# Tuning an antibody Fv against a cryptochrome/photolyase domain protein

The target was a cryptochrome/DNA photolyase FAD-binding domain-containing protein from Gemmatimonadota.

Target sequence: MSRRGDPPLPPIPPPRDPSALLLDWREFRSRREGMVHAMSGGLWLHRHVWFGRRLAHLVSCDRARLLAWGDRVGLPAERLQYHPLKDPRDGLRREAWHWDLGGPYLPPPR

Starting Fv: VH: QVQLVQSGAEVKKPGSSVKVSCKASGYNFKSYFNEWVRQAPGQGLEWMGIIDLGNGKADYNQRFKGRVTITADESTSTAYMELSSLRSEDTAVYYCARIDITLLGDNGLWGQGTLVTVSS VL: DIVMTQTPLSLSVTPGQPASISCRSSQSIDLDIGYSRLHWYLQKPGQSPQLLIYEGSNRLSGVPDRFSGSGSGTDFTLKISRVEAEDVGVYYCMQVGSNTNTFGQGTKLEIK

Predicted structure:
Amino acid sequence: MSRRGDPPLPPIPPPRDPSALLLDWREFRSRREGMVHAMSGGLWLHRHVWFGRRLAHLVSCDRARLLAWGDRVGLPAERLQYHPLKDPRDGLRREAWHWDLGGPYLPPPR
Amino acid sequence: QVQLVQSGAEVKKPGSSVKVSCKASGYNFKSYFNEWVRQAPGQGLEWMGIIDLGNGKADYNQRFKGRVTITADESTSTAYMELSSLRSEDTAVYYCARIDITLLGDNGLWGQGTLVTVSS
Amino acid sequence: DIVMTQTPLSLSVTPGQPASISCRSSQSIDLDIGYSRLHWYLQKPGQSPQLLIYEGSNRLSGVPDRFSGSGSGTDFTLKISRVEAEDVGVYYCMQVGSNTNTFGQGTKLEIK
């Protein structure tokens, strides 16, 4: 009776513009620096490993900028995740969004 | 028509092994992870392990490490879970599930479950 | 290893009334970026589990808005604002870690 993944999220197409995967984000050595960048409206790329698979979060408080980046590379807007996060500068929670990136959407190392 | 179809119910003796299959259709098999979960009668869900279908690497719940093996056959789009040295407490329904690599934690697609009964 | 503890283990609710289910982890399950991969599943009688809420508070497409999830760190809550007959079953939380996943023990929801 209950629904099970219906309607499902749209299938993720291949990247429309793979060169755009390299644009506009920064990586940082510390989580704090990355979060400050994200909360200032920048795009913070945070790489991580999940069951041996290399993945990344692309994080920002600037929803429009994340959506523009996603649209350029070919990510459907409904896959953008919303999650308020703590701004380390003052400890207040602020609106934030992120992409979960993997496979062909994982930005290569610079 | 996106689905996961598991093999049929089995009755096994203690000390033997069981291998449950999970056949995928309607999507690109190797673009996902395949996860295994079991449920003993009247009990809760227990996570068993996961396989990266893109490279064949599996990781297991430490409670099962050494007895559980998860594999995949890309040519038939089928994942397998094998549990060895069976005991009566391994009697359970075994489920497979798909996980989208780019939407970690999206377990919206499950197999129908396979009852494995271990009795002497 | 992380232990996930659900309370209550069983609840009986009059239709139209709210329900609340708690899930507590033995240690913080927040990711480095500050949210938690904490999911909620419903298993209806005789069925496979189905995902309702992912990453603490996000409803899966098609899940009614009377379901909401909240929490962070070690304490998470699933709320049903008005319970309906179709909501019966067992609710599980699950944490998704970097190397292992863990279910809570389940909460059975029944209609009075």
């Amino acid at each position: 009776m209950s629904r099970r993944g219906d309607p499902p999220l749209p299938p993720i197409p291949p990247p429309r513009d793979p060169s755009a995967l390299l644009l506009d984000w920064r990586e940082f050595r510390s989580r704090r620096e990355g979060m400050v960048h994200a909360m200032s409206g920048g795009l913070w790329l945070h790489r991580h490993v999940w069951f041996g698979r290399r993945l990344a979060h692309l994080v920002s408080c600037d929803r429009a900028r994340l959506l523009a980046w996603g649209d350029r590379v070919g990510l459907p807007a409904e896959r953008l995740q919303y999650h308020p996060l703590k701004d380390p500068r003052d400890g207040l929670r602020r609106e934030a969004w992120h992409w979960d990136l993997g496979g062909p959407y994982l930005p290569p190392p610079r | 028509q996106v689905q996961l179809v598991q093999s049929g119910a089995e009755v096994k003796k203690p000390g033997s092994s069981v291998k449950v299959s999970c056949k995928a259709s309607g999507y690109n098999f190797k673009s996902y992870f395949n996860e295994w979960v079991r449920q003993a009668p009247g009990q809760g869900l227990e996570w068993m392990g996961i396989i990266d279908l893109g490279n064949g690497k599996a990781d297991y719940n430490q409670r099962f490490k050494g007895r559980v093996t998860i594999t995949a056959d890309e040519s038939t789009s089928t994942a397998y879970m094998e549990l060895s040295s069976l005991r009566s407490e391994d009697t359970a329904v075994y489920y497979c599930a798909r996980i989208d690599i780019t939407l970690l934690g999206d377990n919206g697609l499950w197999g129908q479950g396979t009852l494995v009964t271990v009795s002497s | 290893d992380i232990v996930m503890t659900q309370t209550p283990l069983s609840l009986s609710v009059t239709p139209g009334q709210p329900a609340s289910i708690s899930c507590r982890s033995s240690q913080s399950i927040d990711l480095d970026i500050g949210y938690s991969r904490l999911h909620w599943y419903l298993q209806k009688p005789g069925q496979s589990p189905q995902l309702l809420i992912y990453e603490g508070s996000n409803r899966l497409s098609g899940v009614p808005d009377r379901f909401s999830g909240s929490g962070s760190g070690t304490d998470f809550t699933l709320k049903i604002s008005r319970v309906e007959a179709e909501d019966v079953g067992v609710y599980y939380c699950m944490q998704v870690g970097s190397n292992t996943n863990t279910f809570g023990q389940g909460t059975k929801l029944e209609i009075k």

The site lay mostly on the target's strands. Both antibody chains gathered around target Trp50 and Phe51, CDR-L1 covered a histidine-rich patch, and heavy-chain aspartates paired with target Arg53 and Arg79. Numbering is sequential along each chain, not an antibody scheme.

All structures and effects on binding were computed with a model, not measured.

## 1. Heavy-chain I99D, light-chain G34T

With I99D and G34T, the design scored far below the starting sequence. Heavy-chain Ile99 had rested against target Trp50, while light-chain Gly34 grazed target Arg31 and Leu85. The variant could not be placed reliably, so a penalty for burying charge is only a guess.

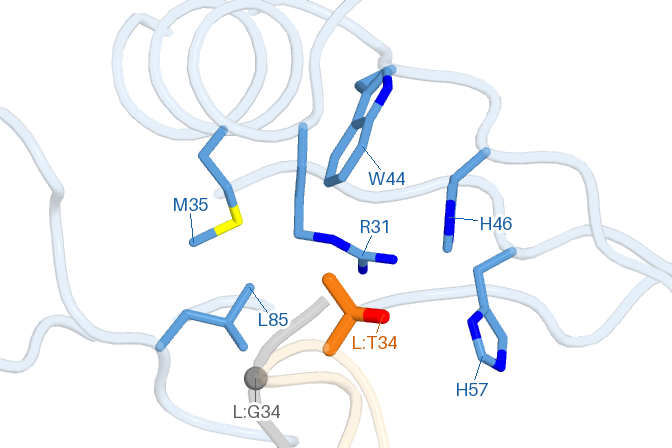
Light-chain G34T, old residue in gray and new in orange, with target residues including Arg31 and Leu85 in blue. In every panel, a dashed line is a polar contact in that particular model; the text goes by what most predictions agree on, which may be fewer bonds.

## 2. Heavy-chain L103S, light-chain D32F

L103S and D32F scored about level with the parent sequence, which was kept. The heavy-chain serine gave up packing against target Arg79. The light-chain phenylalanine traded contacts with target Arg31 and His46 for packing on His57, perhaps offsetting the losses.

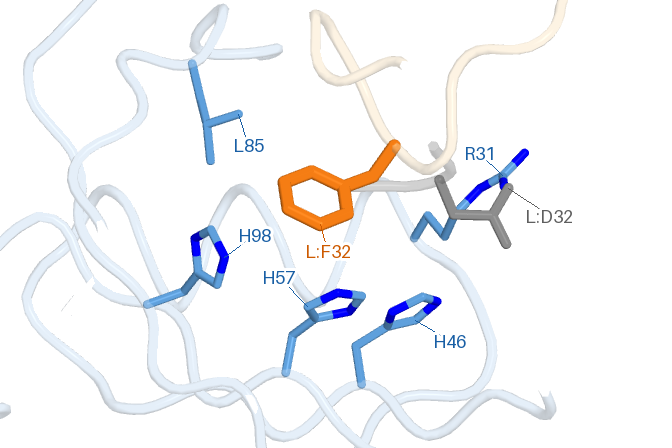
Light-chain D32F with target Arg31, His46 and His57.

## 3. Heavy-chain L104E, light-chain N99M

After L104E and N99M, the modelled interface deteriorated sharply, leaving no trustworthy pose. Heavy-chain Leu104 had contacted target Trp50 and Leu55, a greasy surface probably ill suited to glutamate. Light-chain Asn99 had only brushed target Phe51.

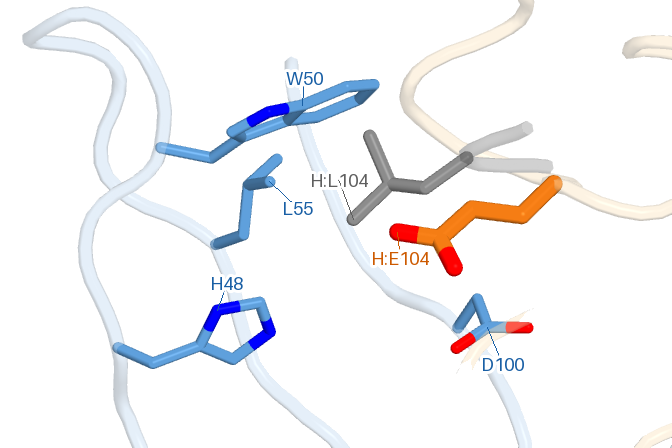
Heavy-chain L104E with target Trp50 and Leu55.

## 4. Heavy-chain F33E, light-chain G34Y

F33E with G34Y scored far below the parent sequence, and its placement was uncertain. Heavy-chain Phe33 had lain against target Trp50 and Arg53. Losing that ring may have hurt, as may adding a side chain at light-chain Gly34.

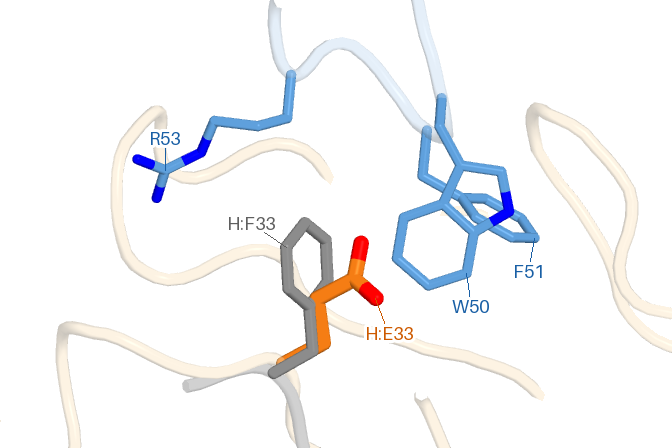
Heavy-chain F33E, laid onto the parent's pose, with target Trp50, Phe51 and Arg53.

## 5. Heavy-chain K57S, light-chain N101I

K57S and N101I improved the modelled interface, and both entered the parent sequence. Heavy-chain position 57 lost a glancing contact with target Phe51, while light-chain position 101 stayed against that ring. Isoleucine plausibly suited it better than polar asparagine, though neither mutation was tested alone.

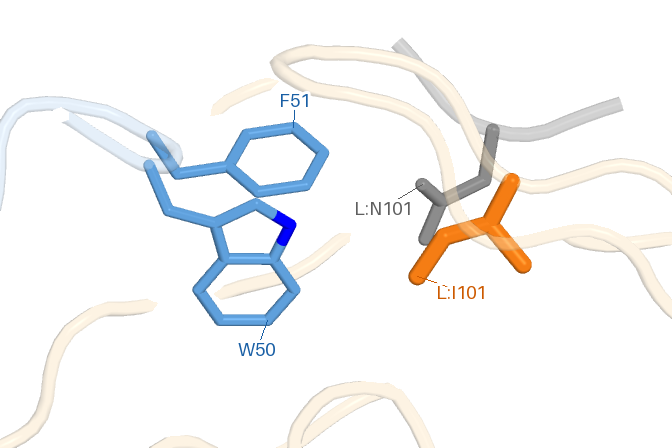
Light-chain N101I with target Trp50 and Phe51.

## 6. Heavy-chain D100W, light-chain D32N

The D100W and D32N variant scored far below the new parent sequence. Heavy-chain Asp100 had formed a salt bridge with target Arg79, and light-chain Asp32 with target Arg31. Both vanished, and the tryptophan's packing on target Ile12 and Asp100 apparently could not compensate.

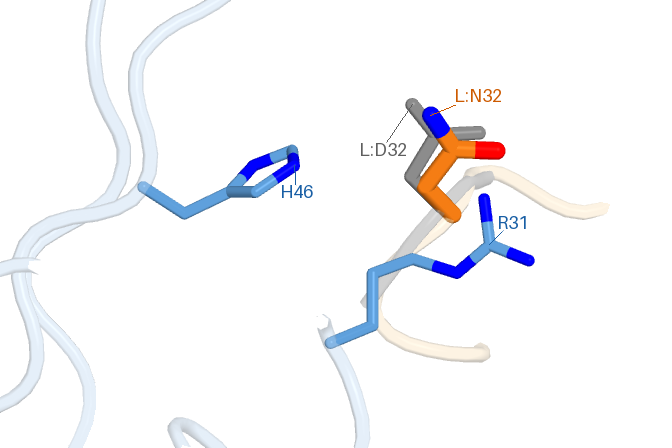
Light-chain D32N with target Arg31 and His46.

## 7. Heavy-chain Y27P, light-chain G97D

With Y27P and G97D, the modelled interface deteriorated. Heavy-chain Pro27 reached target Pro11, but light-chain positions 97 and 98 lost their backbone hydrogen bonds to target Trp50 and Phe51. Aspartate may have disturbed the fit of CDR-L3.

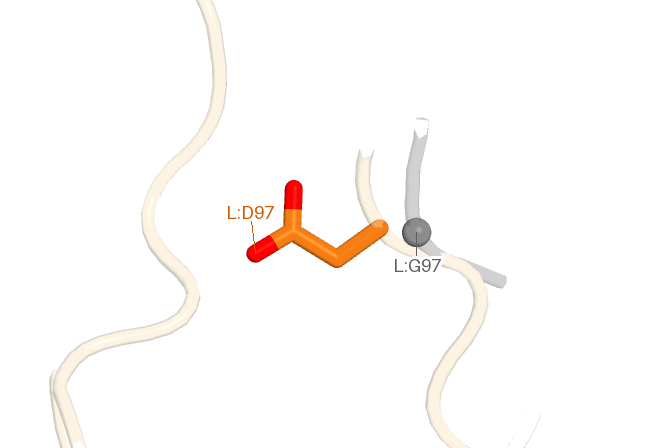
Light-chain G97D, with no target residue near enough to draw.

## 8. Light-chain Y35T and N58I

Y35T plus N58I scored below the parent sequence. Light-chain Tyr35 had packed among target His57, His83 and His98, hydrogen bonding to His57 and His98; the shorter threonine kept only His83. Light-chain Ile58 also lost asparagine's hydrogen bond to the target Tyr82 backbone.

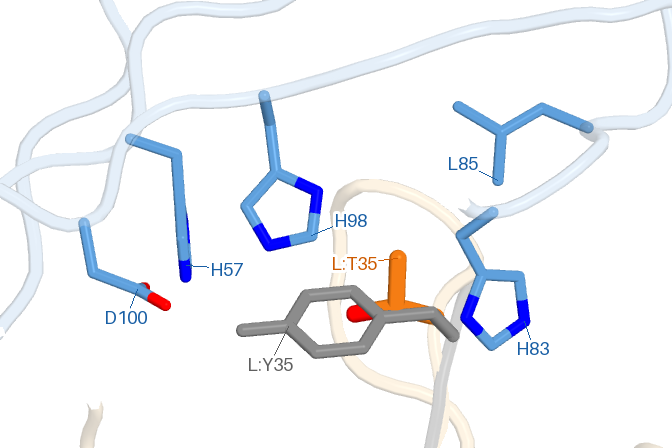
Light-chain Y35T with target His57, His83 and His98.

## 9. Heavy-chain L104P, light-chain R37K

L104P and R37K made the modelled interface deteriorate badly, and the pose moved. Heavy-chain Pro104 no longer covered target Trp50 and Leu55. Light-chain Lys37, though still positive, kept neither arginine's hydrogen bond to target His57 nor its salt bridge to target Asp100.

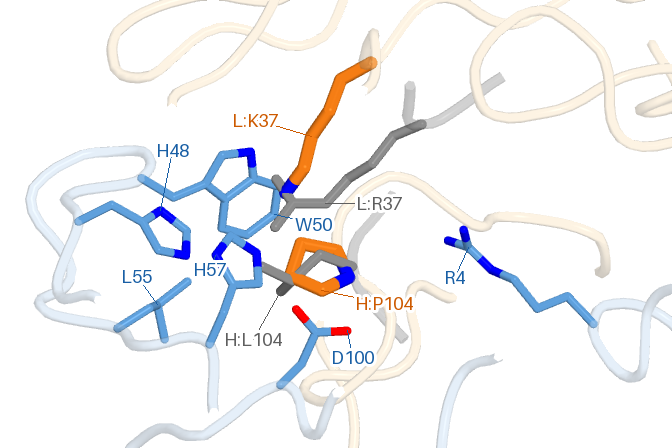
Heavy-chain L104P and light-chain R37K with target Trp50, Leu55, His57 and Asp100.

## 10. Heavy-chain Y27W and D59L

Combining Y27W and D59L gave a design that scored below the parent sequence. Heavy-chain Trp27 gained target Pro11, and Leu59 stayed on target Phe51, so the direct contacts did not explain the drop. Elsewhere, heavy-chain Ile50 left target Trp50, and light-chain Arg37 lost its bond to target His57.

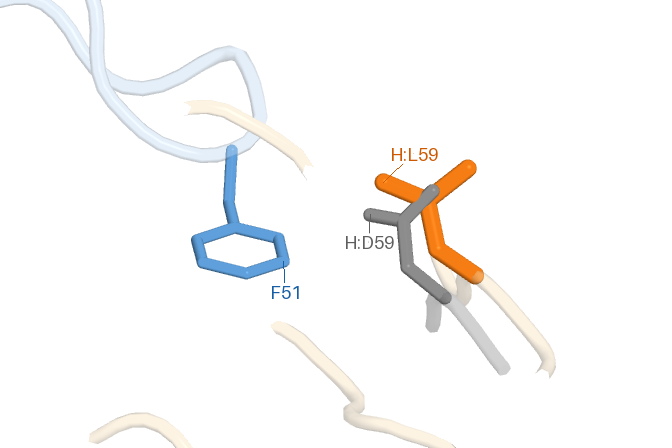
Heavy-chain D59L with target Phe51.

## 11. Light-chain E55Y and N58F

E55Y and N58F together scored far below the parent sequence. Replacing light-chain Glu55 removed a like charge near target Asp100, but tyrosine made little contact. Light-chain Phe58 leaned on target Tyr82 without the former backbone hydrogen bond, and light-chain Arg37 lost its bond to target His57. These polar losses may have outweighed any relief from repulsion.

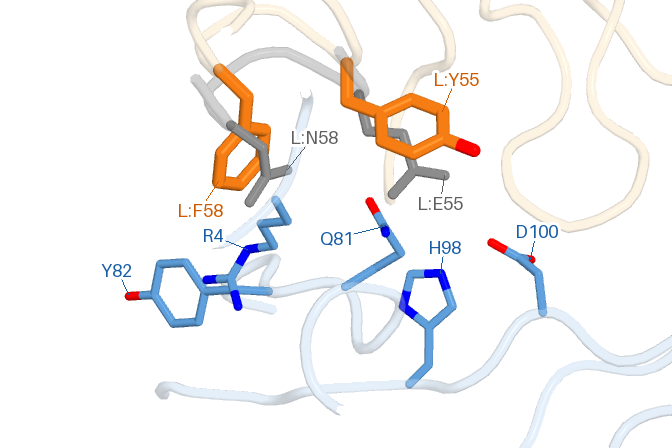
Light-chain E55Y and N58F with target Gln81, Tyr82 and Asp100.

## 12. Heavy-chain T102L and L103S

With T102L and L103S, the modelled interface improved, and both were carried forward. Heavy-chain Thr102 had touched target Ile12 and hydrogen bonded to Arg79. Leucine dropped that bond but spread across target Ile12, Leu101, Gly102 and Tyr105, while heavy-chain Tyr32 also engaged target Ile12. Heavy-chain position 103 stayed peripheral, so broader nonpolar packing seems the likelier explanation.

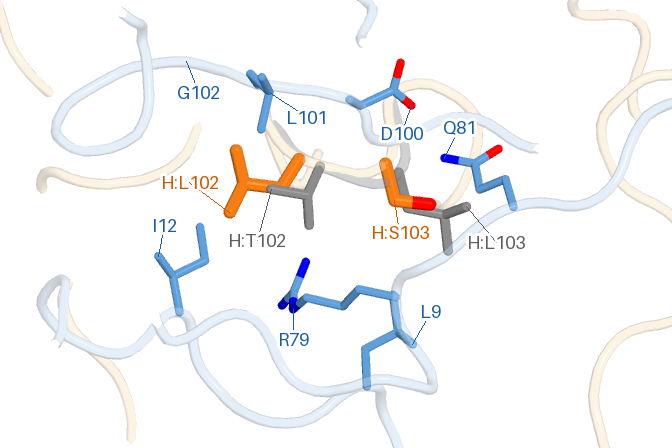
Heavy-chain T102L and L103S with target Ile12, Arg79, Leu101 and Gly102.

## 13. Heavy-chain I101P and G105R, light-chain L31N

I101P, G105R and L31N scored above the parent sequence and became part of it. Heavy-chain position 101 moved from target Gly102 to Ile12, and heavy-chain Arg105 hydrogen bonded to target Gln81, where glycine had made no lasting contact. Light-chain Asn31 merely skimmed target His57, while light-chain Arg37 regained its salt bridge to target Asp100. The contributions could not be separated.

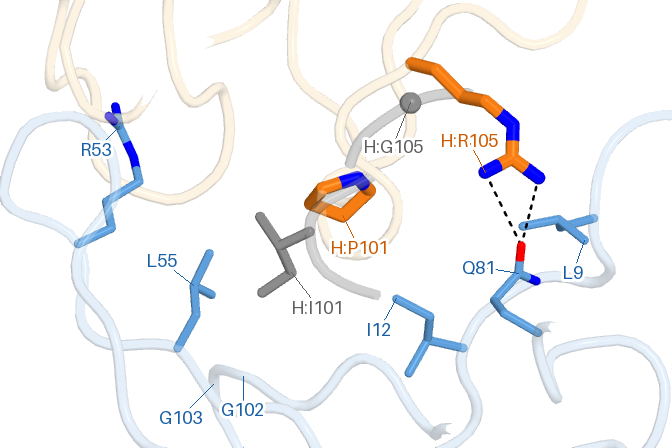
Heavy-chain I101P and G105R with target Ile12, Gln81 and Gly102.

## 14. Heavy-chain S57N and D100S

After S57N and D100S, the modelled interface deteriorated. Heavy-chain Ser57 had by now formed a backbone hydrogen bond with target Arg53, and heavy-chain Asp100 still paired with target Arg79. Neither replacement held a stable contact. As in trial 6, the lost salt bridge was a plausible cause.

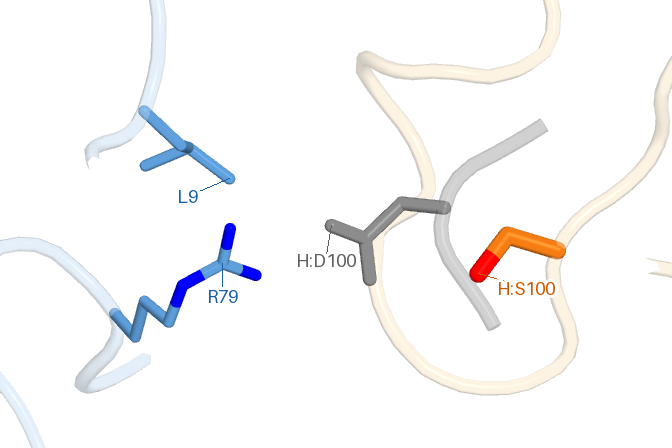
Heavy-chain D100S with target Leu9 and Arg79.

## 15. Light-chain I33L, Y35D and G97Y

The I33L, Y35D and G97Y variant scored far below the parent sequence, with a shifted pose. Light-chain Leu33 retained much of isoleucine's packing, and Tyr97 kept the backbone bond to target Trp50. Light-chain Asp35 bonded to target His83 but lost Leu85 and His98, suggesting that the missing aromatic ring mattered.

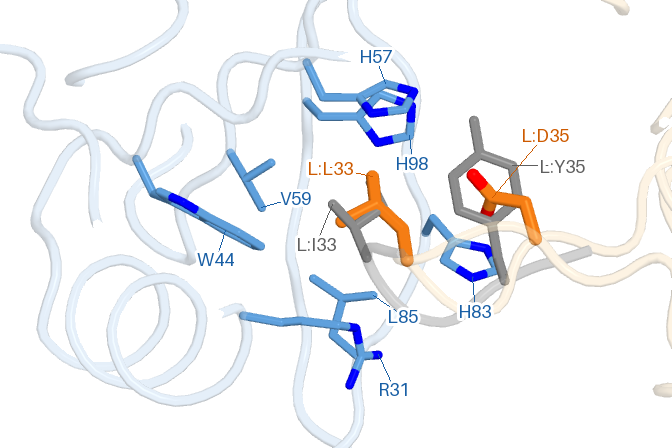
Light-chain I33L and Y35D with target Trp44, His57, His83 and His98.

## The final design and what the target wants

The best design came from trial 13 and scored far above the start. It carried heavy-chain K57S, I101P, T102L, L103S and G105R, plus light-chain L31N and N101I.

Final Fv: VH: QVQLVQSGAEVKKPGSSVKVSCKASGYNFKSYFNEWVRQAPGQGLEWMGIIDLGNGSADYNQRFKGRVTITADESTSTAYMELSSLRSEDTAVYYCARIDPLSLRDNGLWGQGTLVTVSS VL: DIVMTQTPLSLSVTPGQPASISCRSSQSIDNDIGYSRLHWYLQKPGQSPQLLIYEGSNRLSGVPDRFSGSGSGTDFTLKISRVEAEDVGVYYCMQVGSNTITFGQGTKLEIK

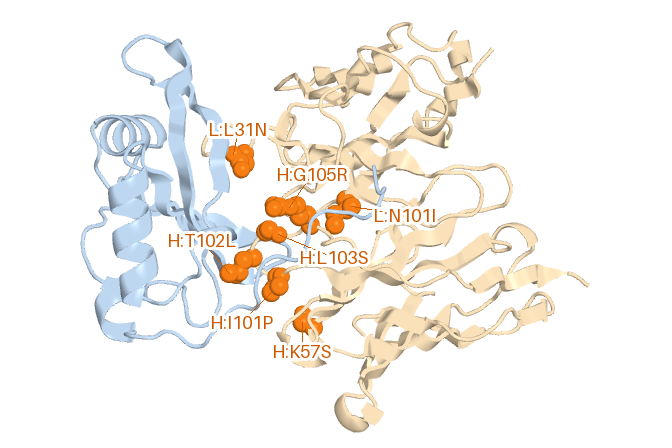
The final complex, target pale blue and binder pale orange, with side chains changed from the start as orange spheres.

Mutations always came in groups, so preferences at single positions are inferences. The predictions favored nonpolar cover for target Trp50 and Phe51, supplied by heavy-chain Phe33 and Leu104 and light-chain Ile101, alongside backbone hydrogen bonds from light-chain Gly97 and Ser98. They also favored heavy-chain Pro101 and Leu102 against target Ile12, and aliphatic Ile33 and aromatic Tyr35 of the light chain on the histidine-rich patch.

Around that packing, the preferred partners were polar: heavy-chain Asp100 for target Arg79, heavy-chain Arg105 for target Gln81, light-chain Arg37 for target Asp100, and light-chain Asn58 for the target Tyr82 backbone. The predictions argued against placing acids beside target Trp50, shrinking light-chain Tyr35, or trading these polar pairings for hydrophobic bulk.